Researcher: How does a nanobody grip a helical surface where greasy side chains lie among positive and negative charges? The target is bacterial elongation factor Ts.
Target sequence: MARTDEFKTLVNNIAMQIAAMSPRYVRREDIPESVIAHEREVFRAQALEEGKPEAVVDRIVEGRIEKFYQEACLLEQAFIRDEERTVDDIIKDAITRTGENMLVRRFARFQLGESLEA
Starting nanobody: EVQLVESGGGVVQPGGSLRLSCAASGSISSFNIMAWYRQAPGKQRELVALIFSDGYTHSADSVKGRFTISRVNAKDTVYLQMNSLRPEDTALYYCYMELLSGGALTEYWGQGTLVTVSS

Co-folded model of the target and the binder:
């Protein structure tokens, strides 16, 4: 009973997160390399246009790519009900308490797939 | 909306020191870049120093070894320690922070604090 309620709470939290924050991927490893290469090119062009020194442009681009990951990847997003924790932290806590790692991970991927296949 | 308020400017003799502070009205932990710029009369605004969220810093060649940027996230404040000041450092110093969110870059600027280096 308590594990079922806890899992149901997790399900609702993940669904709410996806609806509110619109992640495009579950985790950064899921992002095609071509997408990352394109984002780097865009961020680099922007930094140069802003007049940022060439000496730091690559570091600026990597910082902007890191932010892109944190916004695009469900697991790296700040959790909307507790912004000091990531969605990954919430899922790991649920796995630890329930012992149901595979079910939780498959649910997260399924839920994201449903929101993207409109 | 984050607001930036600079302080610590003033008149100082050549060779002297000042510490500038930039207090943010909100958390600075989410910003990717925090920086100080300066603009002398009749000149274009130029970068003085940057600090990244991971703590890496960059300083312009003209101030390297003399100026140090730092931050304290718990105080939502960025500092510029200026040592061995020269007359050519006289300028209006601006705090700058940038936030990238949802693919959009937002730049925040302070009003500036005046540093005058003269005997």
């Amino acid at each position: 009973m308590a594990r079922t309620d806890e899992f149901k709470t997790l399900v609702n939290n993940i669904a709410m997160q996806i609806a509110a924050m619109s992640p495009r991927y579950v985790r950064r490893e899921d992002i095609p390399e071509s997408v990352i290469a394109h984002e780097r090119e865009v961020f680099r062009a922007q930094a140069l246009e802003e007049g940022k020194p060439e000496a730091v442009v690559d570091r600026i681009v990597e910082g902007r790519i890191e932010k892109f990951y944190q916004e695009a990847c469900l697991l790296e997003q700040a959790f909307i009900r507790d912004e000091e924790r990531t969605v990954d932290d919430i899922i790991k806590d649920a796995i630890t308490r329930t012992g149901e790692n595979m079910l939780v991970r498959r649910f997260a991927r399924f839920q994201l797939g449903e929101s993207l296949e409109a | 909306e984050v607001q930036l308020v600079e302080s610590g400017g003033g008149v100082v003799q050549p060779g002297g020191s000042l510490r500038l502070s930039c207090a943010a009205s909100g958390s600075i932990s989410s910003f990717n870049i925090m920086a100080w710029y300066r603009q002398a009369p009749g000149k274009q605004r130029e970068l003085v120093a940057l600090i990244f969220s991971d703590g890496y810093t960059h300083s312009a060649d003209s101030v390297k070894g003399r100026f140090t940027i730092s931050r304290v996230n718990a105080k939502d404040t960025v500092y510029l320690q200026m040592n061995s000041l020269r007359p050519e450092d006289t300028a209006l110093y601006y705090c700058y922070m940038e936030l990238l969110s949802g693919g959009a870059l937002t730049e925040y600027w302070g009003q500036g604090t005046l540093v005058t280096v003269s005997s």

Modeller: It has to cover nonpolar patches while accommodating the charges beside them. All structures and binding changes here are computed from modelled interfaces, not measured. Numbering runs sequentially along each chain, without an antibody scheme. Every swap is in the binder, made on the best design so far, the template.

Researcher: The first round is Phe52Asn, in CDR2. The old ring lies against the target's Val56, Arg59 and Ile60.

Modeller: The modelled interface deteriorates sharply, and the template stays. No reliable binding geometry emerges, so there are no new contacts to read. A small polar amide probably cannot cover that nonpolar patch of helix.

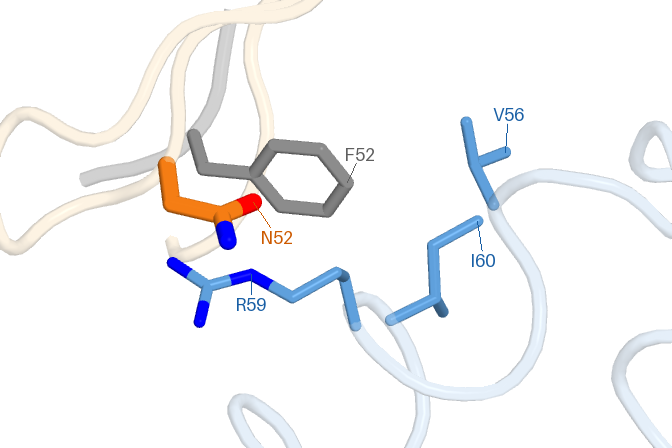
Phe52Asn beside the target's Val56, Arg59 and Ile60, with the old side chain gray, the new one orange and target residues blue. Each close-up shows one of several predicted models, with close polar atoms joined by dashes; the text goes by what most predictions agree on, which may be fewer bonds.

Researcher: What about His58Tyr+Leu100Phe? The CDR2 histidine touches the target's Val56, and the CDR3 leucine its Phe43, Arg64 and Lys67.

Modeller: The pair is superior by the score and becomes the template. Tyr58 reaches the target's Pro53 as well as Val56, while Phe100 keeps Phe43 and Arg64. The target's Lys67 loses both that contact and a hydrogen bond to the binder's Ser30 backbone. Larger rings plausibly cover more nonpolar surface, but neither swap can be credited alone.

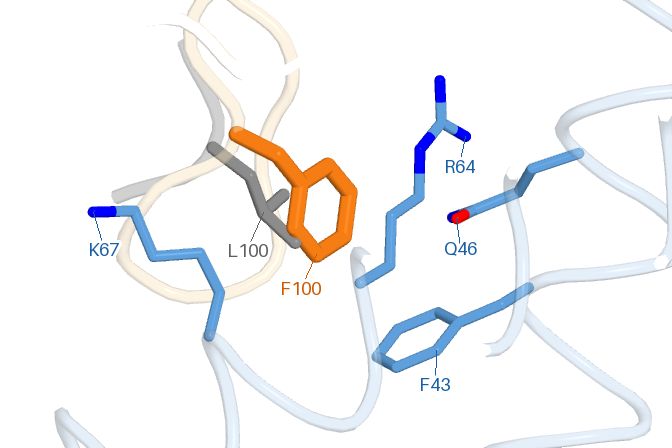
Leu100Phe with the target's Phe43, Gln46, Arg64 and Lys67.

Researcher: Take Tyr56Asp+Ser101Ala. The CDR2 tyrosine rests on the target's Arg59, and the CDR3 serine hydrogen-bonds to its Glu71.

Modeller: The score is essentially unchanged, so the template holds. Asp56 forms a salt bridge with Arg59, Ala101 only grazes the target's Lys67 and Glu71, and the binder's Tyr58 leaves the target's Pro53. Gains and losses may cancel.

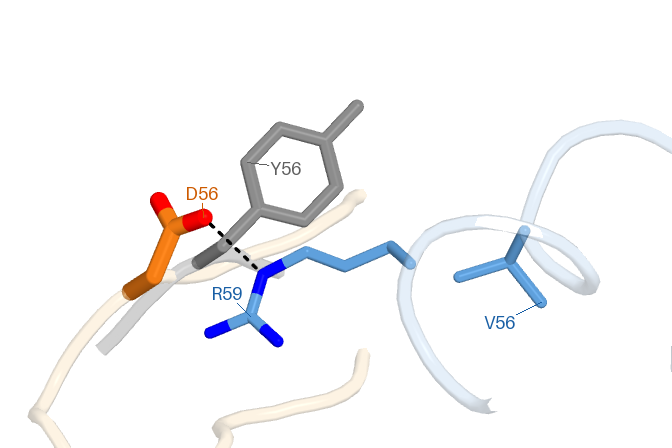
Tyr56Asp near the target's Val56 and Arg59.

Researcher: And Tyr58Val+Gly102Thr? The tyrosine covers the target's Pro53 and Val56, while the CDR3 glycine's backbone hydrogen-bonds to its Glu71.

Modeller: The modelled interaction gets weaker, and both swaps are dropped. Thr102 preserves the backbone bond, but Val58 reaches only the target's Val56, which also loses the binder's Phe52. Thinner nonpolar coverage is a likely cause, though the threonine may contribute.

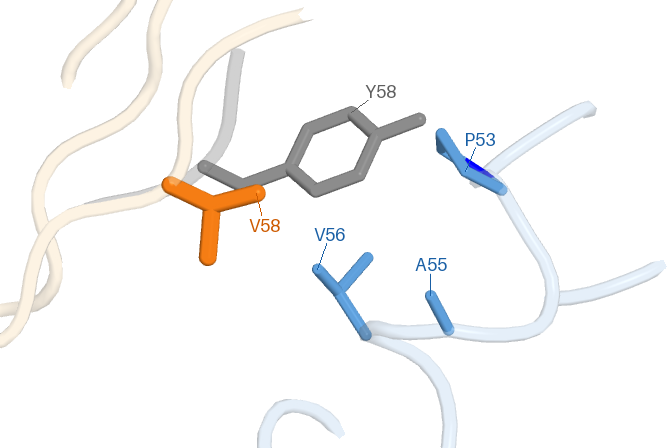
Tyr58Val with the target's Pro53, Ala55 and Val56.

Researcher: How does Leu105Val fare? In the template, this CDR3 leucine leans on the target's Glu50.

Modeller: It is predicted to stabilize the complex and is carried forward. Val105 makes only glancing contact with the target's Glu50 and Arg64, while the binder's Gly103 backbone gains a hydrogen bond to the target's Gln46. The shorter side chain may let the loop settle differently.

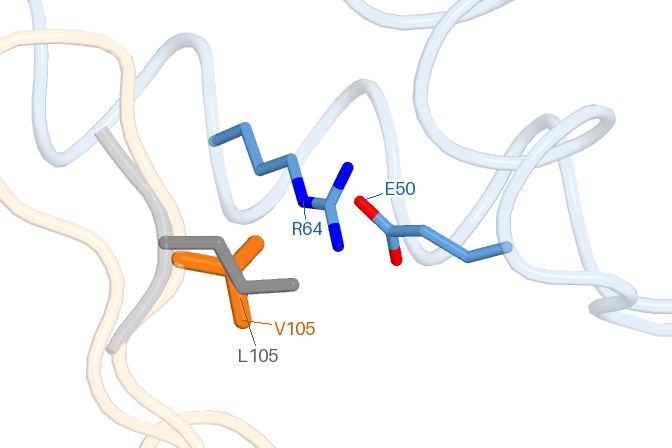
Leu105Val beside the target's Glu50 and Arg64.

Researcher: Next comes Asn32Ala+Asp54Trp+Glu98Leu. Asn32 in CDR1 touches the target's Lys67, and Asp54 in CDR2 pairs with its Arg59. Glu98 in CDR3 forms salt bridges to the target's Lys52 and Arg64, close to the like charge of its Glu50.

Modeller: This variant is far inferior by the score and is discarded. The model cannot place it with confidence. Removing acids that face basic target residues is a plausible cause, but the bulky tryptophan or the alanine could also matter.

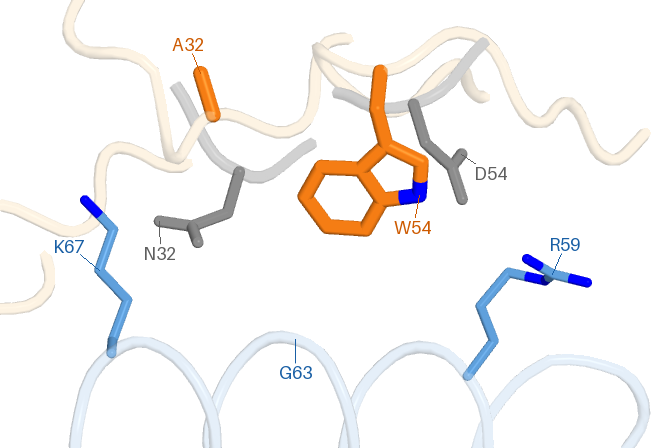
Asp54Trp and Asn32Ala overlaid on the template's pose, with the target's Arg59, Gly63 and Lys67.

Researcher: Consider Phe52Tyr+Glu98Asp. The ring sits on the target's Val56, Arg59 and Ile60, and the glutamate links its Lys52 and Arg64.

Modeller: The modelled interface deteriorates, so the template remains. Tyr52 hydrogen-bonds to the backbone of the target's Ile60 but loses its Val56. Asp98 keeps the bridge to Lys52, loses Arg64 and still lies near the target's Glu50. Aspartate may be too short to span the basic pair, although this round cannot separate the swaps.

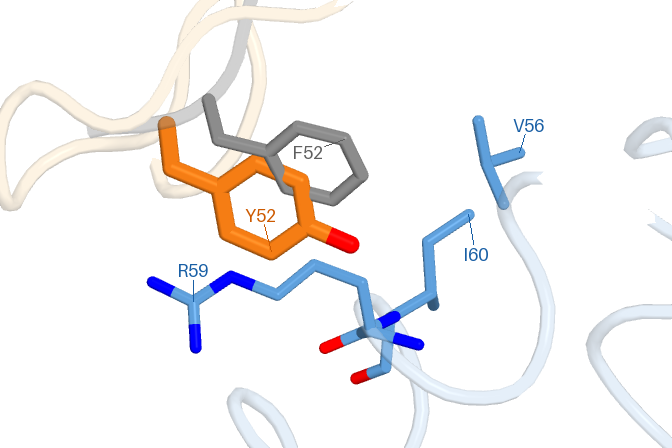
Phe52Tyr against the target's Val56, Arg59 and Ile60.

Researcher: What does Glu98Gln do alone? The glutamate has those salt bridges, but also the target's Glu50 as a neighbour.

Modeller: The swap is predicted to destabilize the complex and is not kept. Gln98 hydrogen-bonds to the target's Glu50 and Arg64, and the binder's Tyr96 to the target's Lys52, while the binder's Glu107 now lies near Glu50. Glutamine has similar length but no charge, which suggests that the salt bridges outweigh the repulsion.

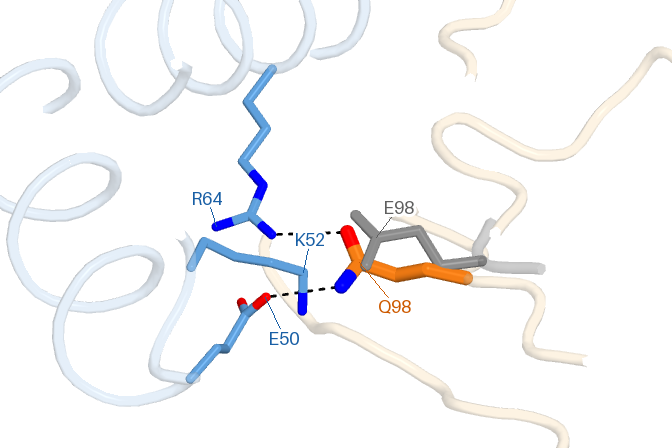
Glu98Gln among the target's Glu50, Lys52 and Arg64.

Researcher: Then there is Ile33Leu+Glu98Leu+Ser101Gly. Ile33 in CDR1 contacts the target's Ile60, Glu98 its Lys52 and Arg64, and Ser101 its Glu71.

Modeller: The modelled interaction gets much weaker, leaving the template in place. No trustworthy arrangement of the complex appears. Leucine at binder position 98 would leave the target's basic pair without its acid, consistent with the glutamine result, but the other swaps may share the blame.

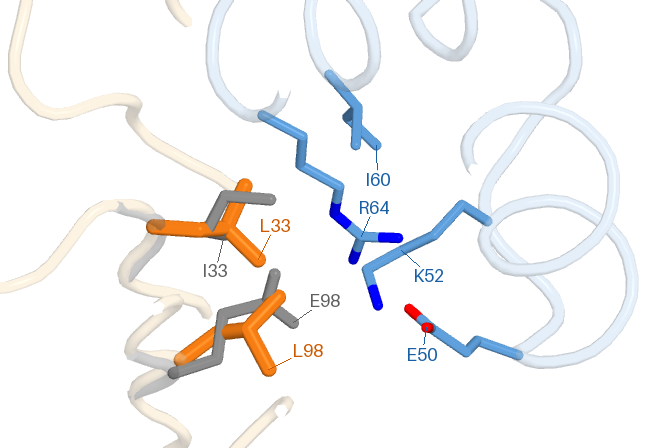
Glu98Leu and Ile33Leu superimposed on the template's pose, with the target's Glu50, Lys52, Ile60 and Arg64.

Researcher: What happens with Asn32Ser+Ile33Leu+Phe100Leu? Asn32 meets the target's Lys67, Ile33 its Ile60, and Phe100 currently its Phe43, Arg64 and Lys67.

Modeller: By the score it is greatly inferior, and it is set aside. Ser32 and Leu100 keep the same partners, but Leu33 leaves Ile60 and merely brushes the target's Lys52. Hydrogen bonds from the binder's Ser101 and Gly103 to the target's Glu71 and Gln46 disappear. Altered side-chain shapes may unseat both loops, with no single swap isolated.

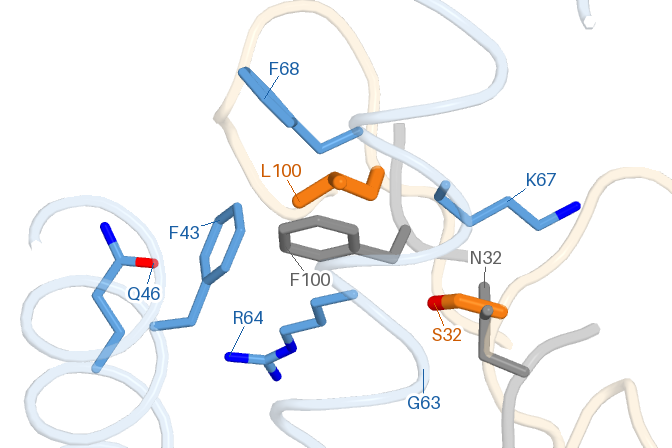
Phe100Leu and Asn32Ser with the target's Phe43, Gln46, Gly63, Arg64, Lys67 and Phe68.

Researcher: And Tyr56His, where the tyrosine lies along the target's Arg59?

Modeller: The modelled interaction stays about level, as does the choice of template. His56 keeps the Arg59 contact, while the binder's Tyr58 slips off the target's Pro53. Together with the aspartate variant, this suggests a tolerant position.

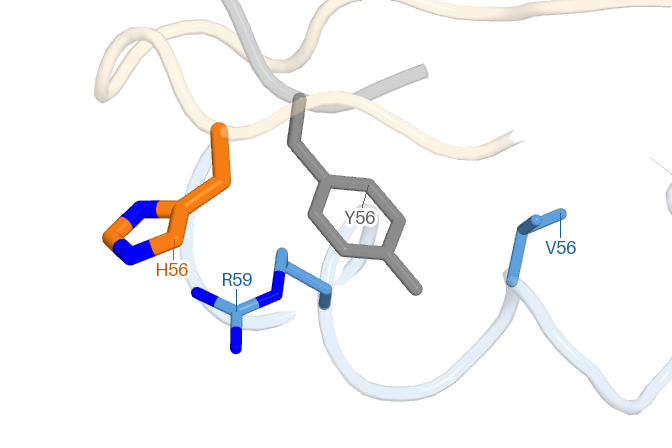
Tyr56His near the target's Val56 and Arg59.

Researcher: How about Phe100Gln? The ring nestles among the target's Phe43, Arg64 and Lys67.

Modeller: The modelled interface deteriorates markedly, and the phenylalanine stays. Gln100 touches the same residues and even hydrogen-bonds to the Arg64 backbone. The binder's Tyr96 gains its bond to the target's Lys52, while its Gly103 loses the one to Gln46. An amide probably substitutes poorly for a ring against Phe43 and the hydrocarbon stems of arginine and lysine.

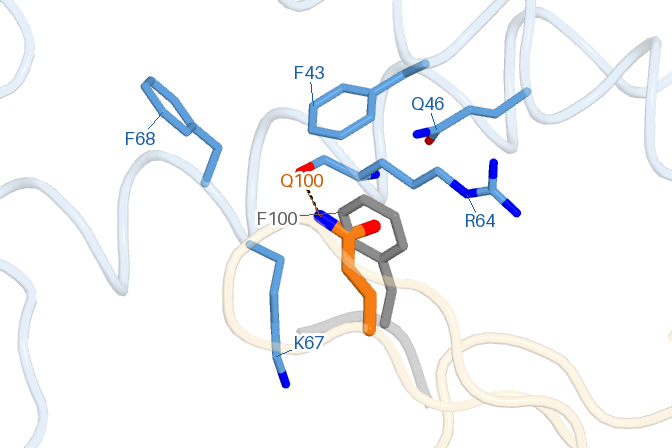
Phe100Gln with the target's Phe43, Gln46, Arg64, Lys67 and Phe68.

Researcher: Now Ile33Val+Phe52Tyr+Tyr56Gly. Ile33 touches the target's Ile60, Phe52 its Val56, Arg59 and Ile60, and Tyr56 its Arg59.

Modeller: The modelled interface improves, and this becomes the template. Val33 and Tyr52 retain those partners, while Gly56 hardly reaches Arg59. The binder's Leu47 gains the target's Val56, Tyr58 trades Pro53 for Ala55, and Tyr96 hydrogen-bonds to Lys52. Smaller neighbours may help Tyr52 fit, but the credit belongs to the combination. Unlike the earlier Tyr52 variant, this one also keeps the binder's Glu98.

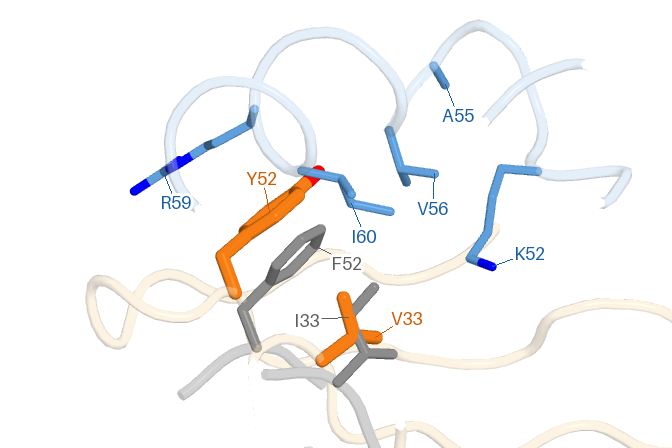
Phe52Tyr and Ile33Val with the target's Lys52, Ala55, Val56, Arg59 and Ile60.

Researcher: What of Val33Glu? The valine sits against the target's Ile60.

Modeller: Predicted stability is much the same, so the template keeps valine. Glu33 gives up Ile60 for a salt bridge with the target's Lys52, perhaps an even trade.

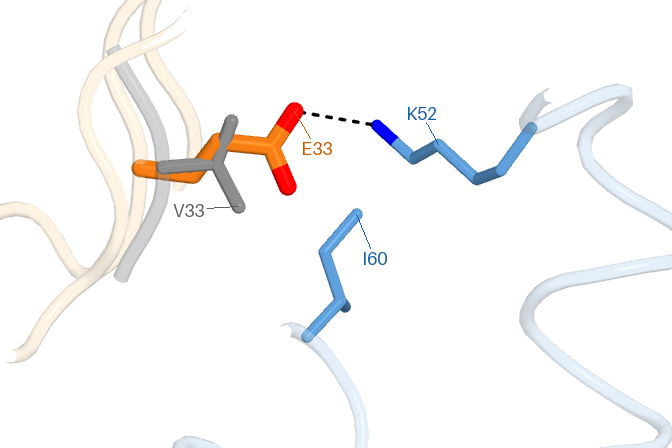
Val33Glu with the target's Lys52 and Ile60.

Researcher: And Gly103Ser, in CDR3? The glycine's backbone hydrogen-bonds to the target's Gln46.

Modeller: The score shows no real change, and the swap is not adopted. Ser103 contacts the target's Phe43 instead, so that hydrogen bond seems replaceable.

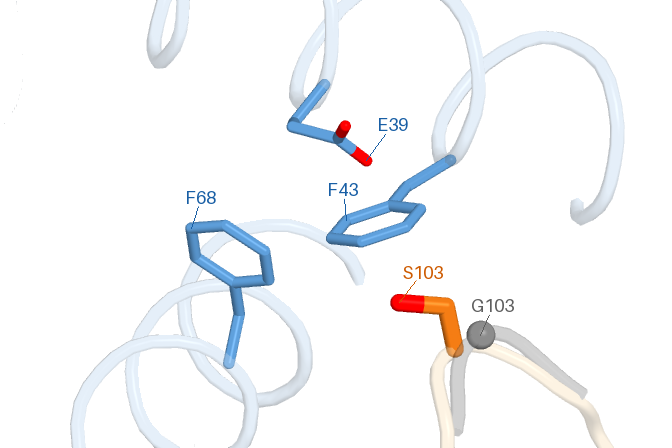
Gly103Ser near the target's Glu39, Phe43 and Phe68.

Researcher: What about Phe100Lys, replacing the ring that meets the target's Phe43, Arg64 and Lys67?

Modeller: It is predicted to destabilize the complex severely, and the template stands. The binder's placement becomes uncertain. Lysine removes the aromatic surface and would probably bring a positive charge next to Arg64 and Lys67.

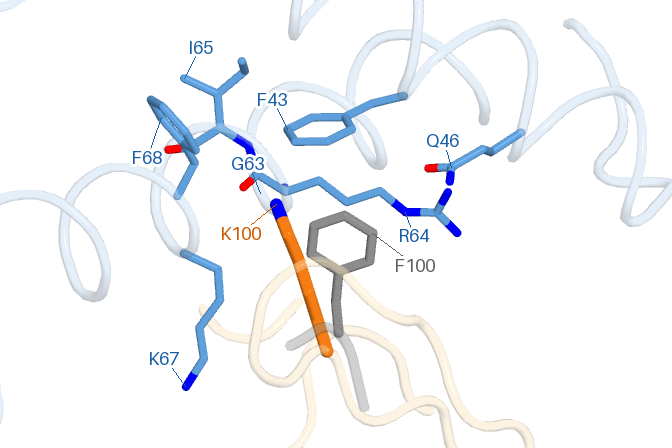
Phe100Lys laid over the template's pose, with the target's Phe43, Gln46, Gly63, Arg64, Ile65, Lys67 and Phe68.

Researcher: Which design is best overall?

Modeller: The one carrying Ile33Val+Phe52Tyr+Tyr56Gly+His58Tyr+Leu100Phe+Leu105Val. It is far superior to the start by the score, with a confidently predicted interface.
Final nanobody: EVQLVESGGGVVQPGGSLRLSCAASGSISSFNVMAWYRQAPGKQRELVALIYSDGGTYSADSVKGRFTISRVNAKDTVYLQMNSLRPEDTALYYCYMELFSGGAVTEYWGQGTLVTVSS

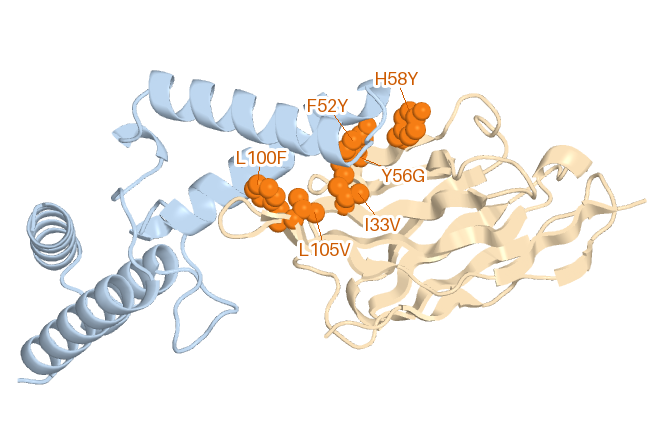
The whole final complex, with the target pale blue, the binder pale orange and side chains that differ from the start as orange spheres.

Researcher: So what does this target want from a binder?

Modeller: The predictions favor aromatic rings at binder position 52, over the target's Val56, Arg59 and Ile60, and at 100, against its Phe43, Arg64 and Lys67. They favor glutamate at binder position 98, bridging the target's Lys52 and Arg64, and valine over leucine at 105. Tyr58 and Asp54 support the binder's interface, though neither is tested alone.

Binder positions 56 and 103 look tolerant, and 33 accepts valine or glutamate, whereas leucine there appears only in much poorer combinations. The predictions argue against a small amide at 52, polar or positive side chains at 100, and neutralizing or probably shortening the acid at 98. New polar bonds do not appear to repay the loss of these anchors.